# Side-chain swaps in a minibinder against the aspartate carbamoyltransferase regulatory chain

The surface that the binder covers on the regulatory chain of aspartate carbamoyltransferase comprises an exposed β-strand edge, a neighbouring helix, the loop between them and the N-terminal tail. The strand and helix present largely hydrophobic side chains, while the loop carries several charges.

The target sequence is: MKQLKVDAIKDGTVIDHIPAGKAMKVLNILKLKDSDVVMVGVNLASRKFAKKDLIKIENRELSGDEVDRIALIAPDANISIIRNFEVVKKSEVNIPEKLSAIIVCQNHKCITNTEPVTTCFYVEARNPIMVRCHYCEKSFGADEIKIAGIPVLAVN

The starting minibinder, 67 residues long, is: DPELERALAELQRRFQERFRKQKDPEAAQALMLQILQEAYDRFTKKFNRQVVLRPDFKGKSVELYFD

A model of the two together, with the target as the first chain:
Amino acid sequence: MKQLKVDAIKDGTVIDHIPAGKAMKVLNILKLKDSDVVMVGVNLASRKFAKKDLIKIENRELSGDEVDRIALIAPDANISIIRNFEVVKKSEVNIPEKLSAIIVCQNHKCITNTEPVTTCFYVEARNPIMVRCHYCEKSFGADEIKIAGIPVLAVN
Amino acid sequence: DPELERALAELQRRFQERFRKQKDPEAAQALMLQILQEAYDRFTKKFNRQVVLRPDFKGKSVELYFD
């Protein structure tokens, strides 16, 4: 099975090995501007027969906060920095042990939902992912985690 | 594939109708992401195809490329 070719970029960032179906969540994290040039590879073939998504962004590097949010969605993703059509740096993402301002607490009674208190979560387990809220001390699994700042797109 | 072509034509029609009504730049960007998600869902789930999406946020359009 051959992967559909996504055009090379001269300078920018490639986010590879995004789980199939997750590219749009990753794209939302990036908060793109009108001037950004982006290509999104969707449902691409992988060497291990698993499907993947891929994002290429011209002339942009990611912040540490963006990488941390991406890691929560795509824990096996790779981030490559491209200069003059060459990979100059390649990094695997890693979910940090402490997540500040990234996860919204699903406990409605948590102080972070009633007052202007920044959320803080600690990773309890990684496979599958489990996080614990610092304030209310409740734990949440992968299906319960809601990332802050990702809009709901089902308006019609 | 006539079914694929019909799905593309439907998506393009809905896309242009929605953009014609949207004047707010931030809402137009959110609408672009919504349209990209709709394209993603249709072409991965119904047709199980690889696709490359090239959004043009300024031009309010998206190009699609298939194997």

All structures here are computed rather than measured, as is each judgement that a swap strengthens, weakens or maintains binding.

At the start, the binder's first strand pairs with the target's, V51 and L53 forming backbone hydrogen bonds with target V42 and V40. The binder's second helix lays L33, L36 and Q37 over target L27 and M24. Each mutant is made from, and compared with, the parent sequence, meaning the best design so far.

## R49Y

The R49Y mutant is predicted to bind worse. This loop position hydrogen-bonds to target N43 through its backbone with either side chain, and binder D67 gains a contact with target L4. The contacts do not explain the decline.

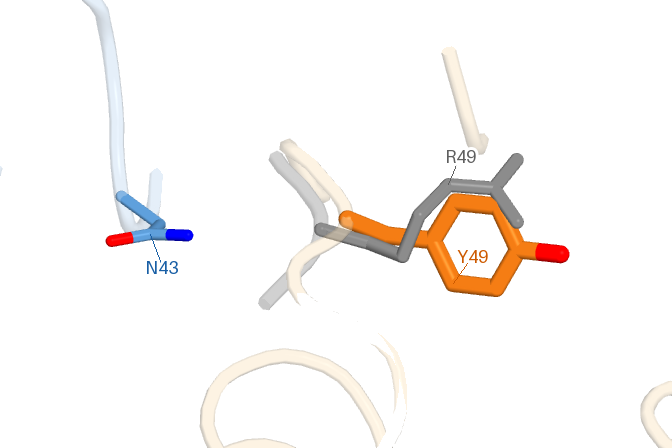
R49Y beside target N43, with the old side chain in gray, the new one in orange and the target in blue. These views use one predicted model apiece and draw its polar contacts as dashes; the text goes by what most predictions agree on, which may be fewer bonds.

## E38Y

Predicted binding is about the same with E38Y. Neither glutamate nor tyrosine makes lasting contact with the target from this second-helix position, which probably accounts for the indifference. The swap is not kept.

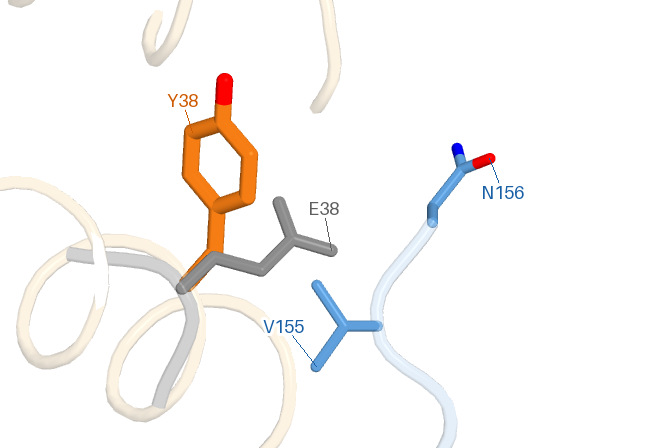
E38Y, shown with target V155 and N156.

## F19A/L53F/Y65A

The calculation favors F19A/L53F/Y65A. In the first strand, F53 retains leucine's backbone pairing with target V40 and its contact with V42, and also reaches M24. Position 19, in the first helix, has no persistent target contact before or after, and position 65, in the second strand, only grazes target L4 in either form.

Elsewhere, binder Q29, Q37 and Y40 gain contacts while N48 and P55 lose them. The larger ring may fill the hydrophobic space between the target's helix and strand more fully, but no mutant separates its effect from those of the alanines. All three swaps enter the parent sequence.

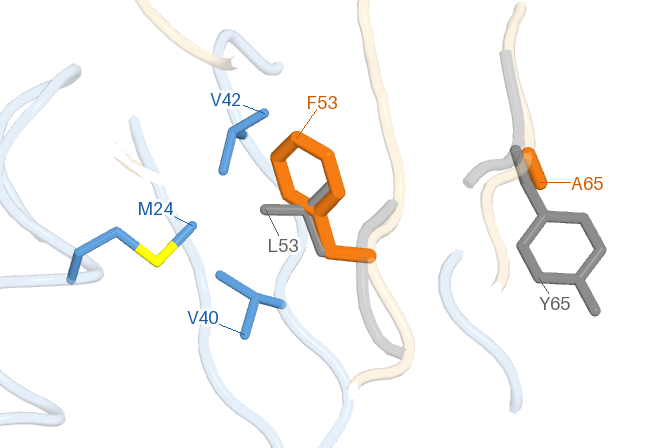
L53F and Y65A, with target M24, V40 and V42.

## T44V

T44V is predicted to bind better and is carried forward. Both residues rest against target N43 from the second helix. Valine replaces threonine's hydroxyl with a methyl group, which may suit a partly buried site near target V42. Binder N48 recovers a hydrogen bond to N43, although binder Y40 loses one to the backbone of target G21.

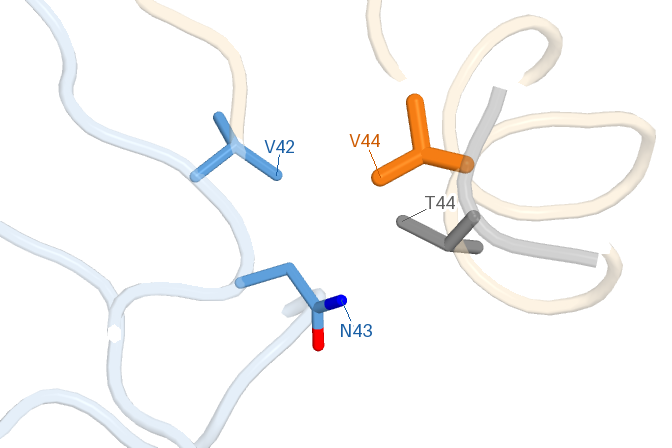
T44V next to target V42 and N43.

## P55Y

The calculation also favors P55Y, which joins the parent sequence. Proline can lie against target V38 but has no amide hydrogen to donate, whereas tyrosine forms a backbone hydrogen bond with V38 and extends the strand pairing. This plausibly supplies part of the gain. In the second helix, binder M32 and L36 also come into contact with target V38 and V40.

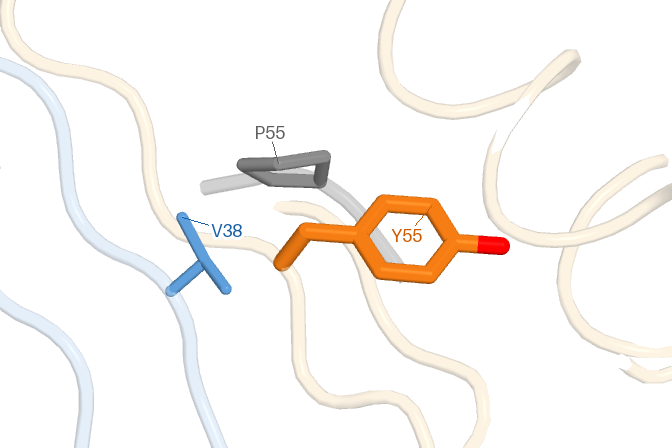
P55Y alongside target V38.

## A28R

The A28R mutant is predicted to bind worse. Alanine makes no lasting target contact from this second-helix site, while arginine forms a salt bridge with target D34. However, binder Q29 and Q50 lose their hydrogen bonds to the backbone of target L32 and L4, and an exposed ion pair may be too little compensation.

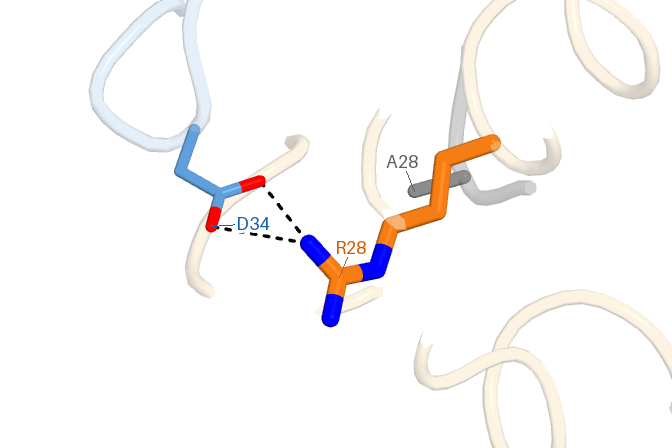
A28R with target D34.

## A28R/Q37E/D56T

A28R/Q37E/D56T is strongly disfavored by the calculation. R28 again pairs with target D34, E37 keeps the helix's contact with target M24, and T56 keeps the strand's contact with target V37. Binder Q50 again loses its hydrogen bond to target L4. A charge beside hydrophobic M24 could be costly, but the effect of Q37E is not isolated.

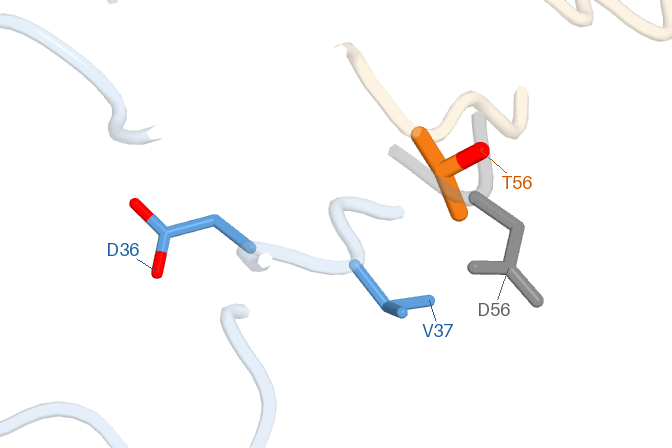
The D56T swap of this mutant, with target D36 and V37.

## D56T

On its own, D56T is predicted to bind worse. Aspartate lies against target V37, whereas threonine here only brushes D36 and V37, and binder Q50 loses its hold on target L4. The decline is smaller than in the triple mutant, suggesting that the accompanying swaps add to the cost there.

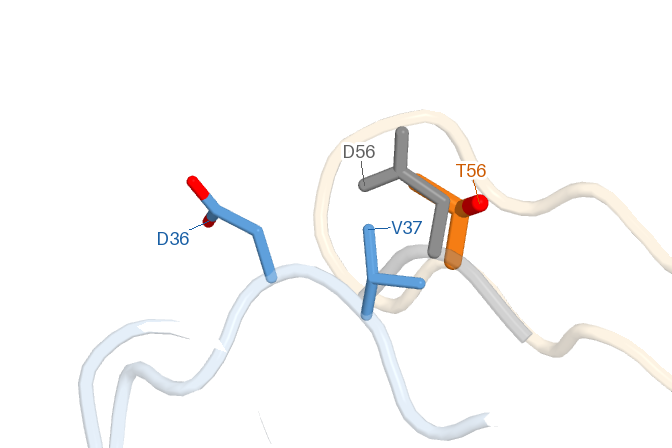
D56T near target D36 and V37.

## D67N

D67N leaves predicted binding essentially unchanged. The C-terminal aspartate hardly reaches target L4, while asparagine contacts M1 and L4 and hydrogen-bonds to the backbone of K2. Contacts between chain ends may be worth little because such ends tend to be mobile. The parent sequence keeps D67.

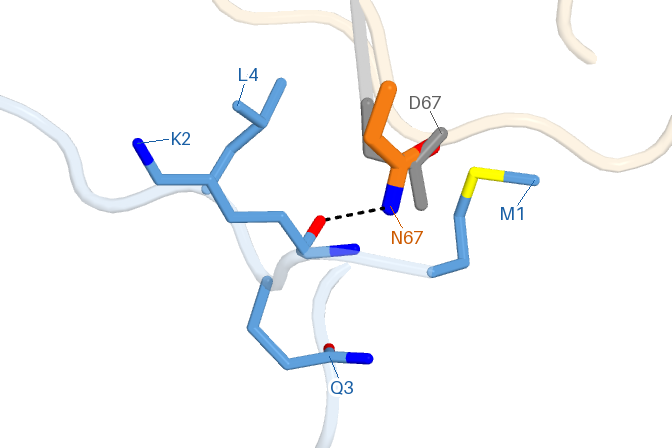
D67N with target M1, K2, Q3 and L4.

## Q29K/L33I/D67N

The calculation is about neutral toward Q29K/L33I/D67N, and none of these swaps is kept. In the second helix, Q29 hydrogen-bonds to the backbone of target L30, L32 and K33, while lysine bonds to that of N28 and L30. I33 meets target L27 and N28 as leucine does, and N67 repeats its contacts with the tail. The helix appears to trade interactions for comparable ones, though opposing effects could also cancel.

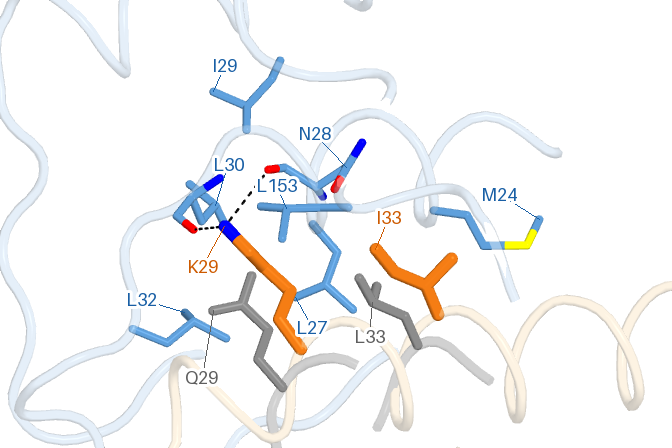
Q29K and L33I, with target residues including L27, N28, L30 and L32.

## A65V

A65V is predicted to bind about as well as the parent sequence and is not adopted. Valine, like alanine, only skims target L4, so this second-strand position seems too peripheral for the added bulk to matter.

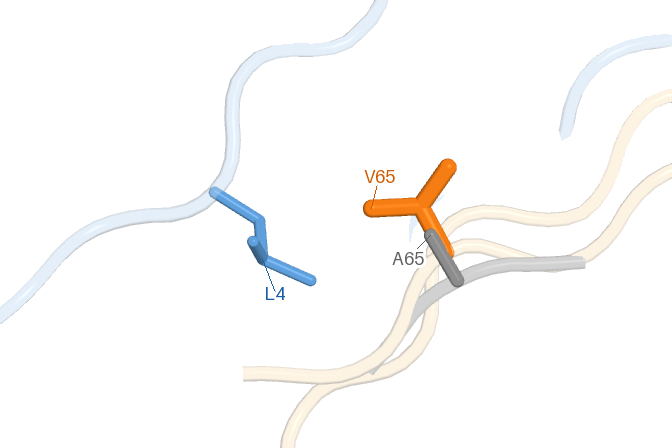
A65V near target L4.

## D56R

Predicted binding is far worse with D56R. Arginine preserves the contact with target V37, and binder R54 gains a salt bridge with target D7, but binder Q50 loses its hydrogen bond to target L4 and binder F57 parts from target S35. As threonine is also disfavored, aspartate's charge or shape may help to position this end of the strand, although its direct contact does not show how.

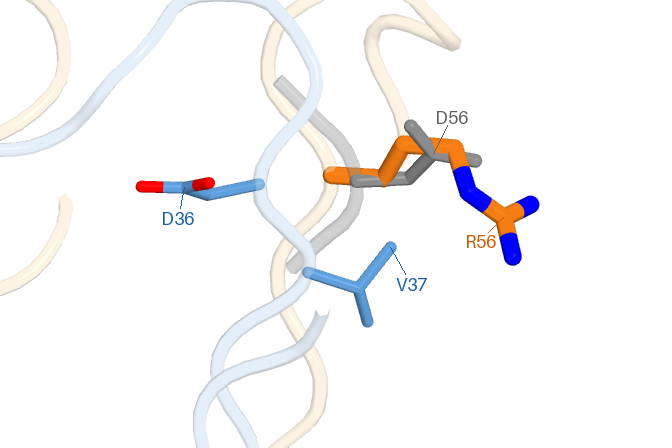
D56R beside target D36 and V37.

## M32I

M32I makes no appreciable difference to predicted binding, and methionine stays. From the second helix, methionine nestles against target L27 and V38, which the shorter, branched isoleucine touches only lightly. Close packing here appears dispensable, at least when the residue remains hydrophobic.

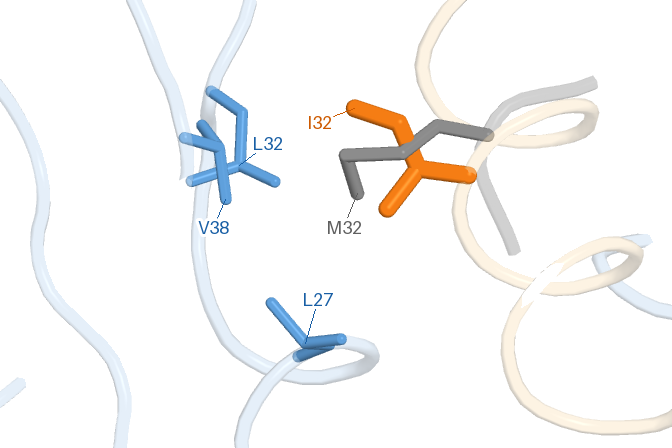
M32I with target L27, L32 and V38.

## Y55K

The calculation disfavors Y55K. Lysine keeps the backbone pairing with target V38 and adds hydrogen bonds to the backbone of target K33, D34 and D36, while binder Q29 loses contacts with target L30 and L32. The new bonds may not repay that disturbance and the cost of stripping water from a charged group.

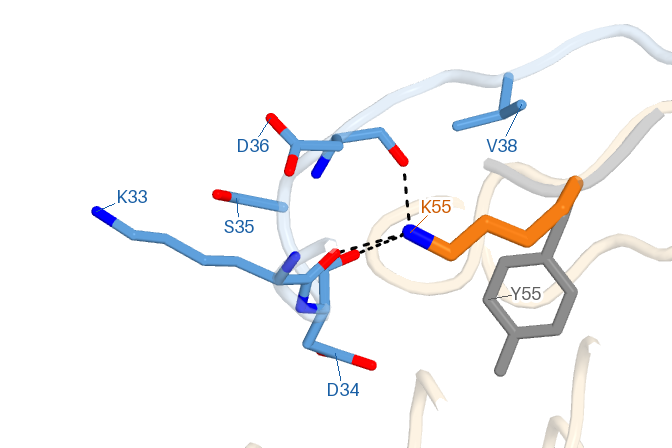
Y55K with target K33, D34, S35, D36 and V38.

## F57Y

F57Y is predicted to bind worse. In the loop after the first strand, either ring contacts target L32, S35 and V38, with the backbone paired to D36. Tyrosine also reaches target K33, but binder Q50 disengages from target L4. The added hydroxyl may be poorly suited to this partly hydrophobic site.

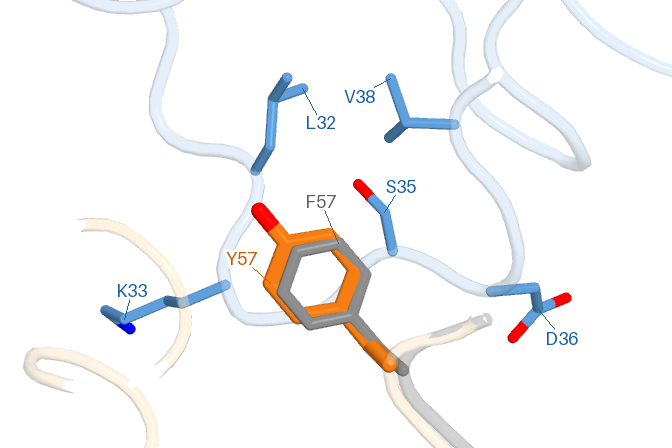
F57Y among target L32, K33, S35, D36 and V38.

## V52L

With V52L, predicted binding holds roughly level. Leucine keeps this first-strand position's contacts with target L4 and V6 and adds one with K5. As with D67N, more contact with the tail brings no evident benefit, and the parent sequence stands.

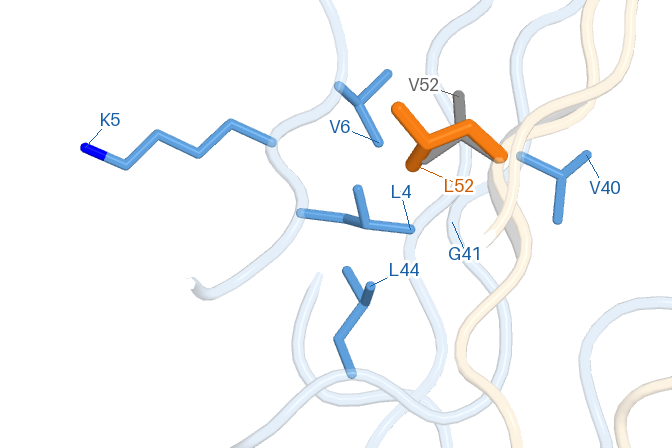
V52L with target residues including L4, K5 and V6.

## Y55A

The Y55A mutant is disfavored by the calculation. Alanine retains the backbone hydrogen bond with target V38, so that bond alone cannot explain the preference for tyrosine. Binder L36 and V44 lose their contacts with target V40 and V42, suggesting that the ring indirectly helps to seat the second helix.

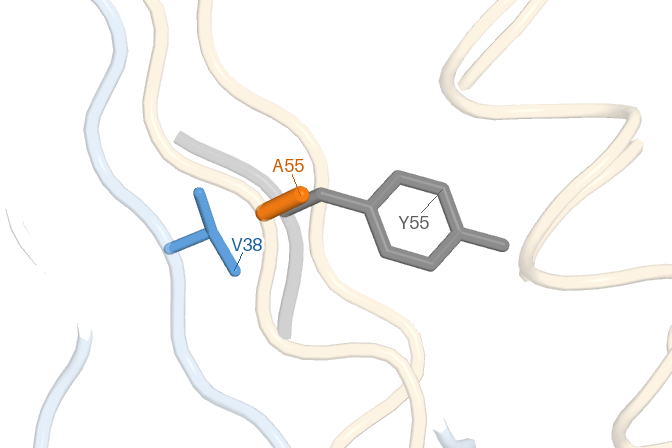
Y55A beside target V38.

## R42L/R49Y/D56T

R42L/R49Y/D56T is predicted to bind far worse. Position 42, in the second helix, has no stable target contact in either form, Y49 keeps the backbone bond to target N43, and T56 still meets target V37. Binder M32, V44 and Q50 all lose contacts. R49Y and D56T are each disfavored alone, so their costs may accumulate; the share of R42L is unknown.

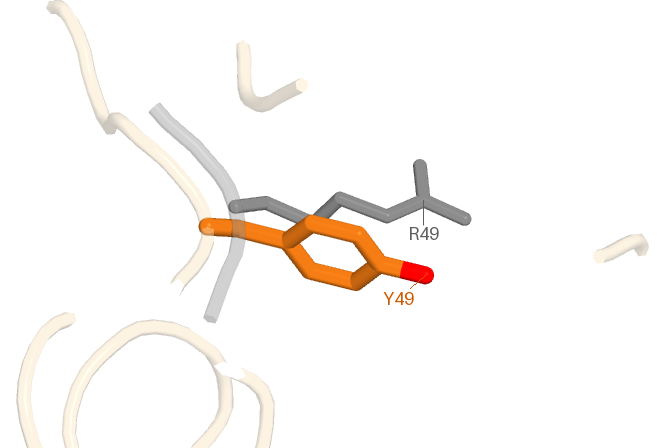
The R49Y swap of this mutant, with no target residue near enough to be drawn.

## Y55T

The calculation strongly disfavors Y55T. The backbone bond to target V38 persists, but binder M32, R54 and F57 lose contacts with target V38, V37 and S35, respectively. Threonine generally suits β-strands, so this result, like those for lysine and alanine, suggests that tyrosine's ring supports the surrounding interface.

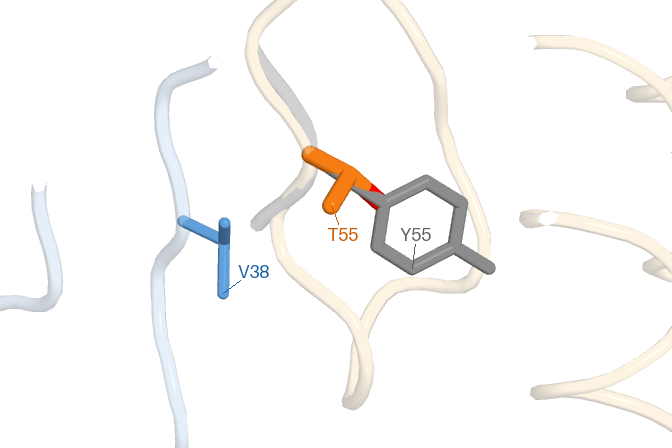
Y55T next to target V38.

## F19A/T44V/L53F/P55Y/Y65A

The best design overall carries F19A/T44V/L53F/P55Y/Y65A. It is predicted to bind far better than the starting design, and its interface is modelled with confidence.

Its sequence is: DPELERALAELQRRFQERARKQKDPEAAQALMLQILQEAYDRFVKKFNRQVVFRYDFKGKSVELAFD

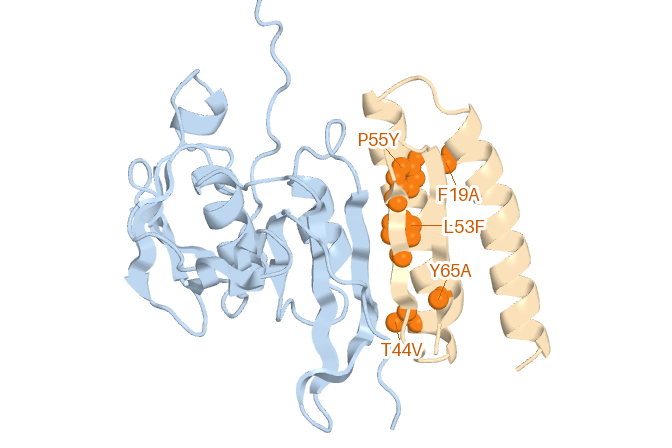
The whole final complex, with the target in pale blue, the binder in pale orange and the side chains that differ from the start as orange spheres.

The predictions favor a binder that pairs along the target's strand edge, with the backbones of V51, F53, Y55 and F57 bonded to target V42, V40, V38 and D36. Among the residues tried, they prefer tyrosine at 55, aspartate at 56, phenylalanine at 57 and arginine at 49, while phenylalanine at 53 is supported only as part of a combined change. Beside this strand, the favored helix covers target M24, L27 and the strand's side chains with hydrophobic residues at binder positions 32, 33, 36, 40 and 44, the last better as valine than as threonine.

Polar side chains at binder positions 29 and 50 tie the two ends of the interface to the target's backbone, and loss of the bond from Q50 to target L4 recurs among disfavored mutants. The predictions argue against proline at 55, small or charged replacements for the tyrosine there, threonine or arginine at 56, a hydroxyl on the ring at 57, and arginine at 28 despite its salt bridge. They give little reward for further contact with the target's N-terminal tail.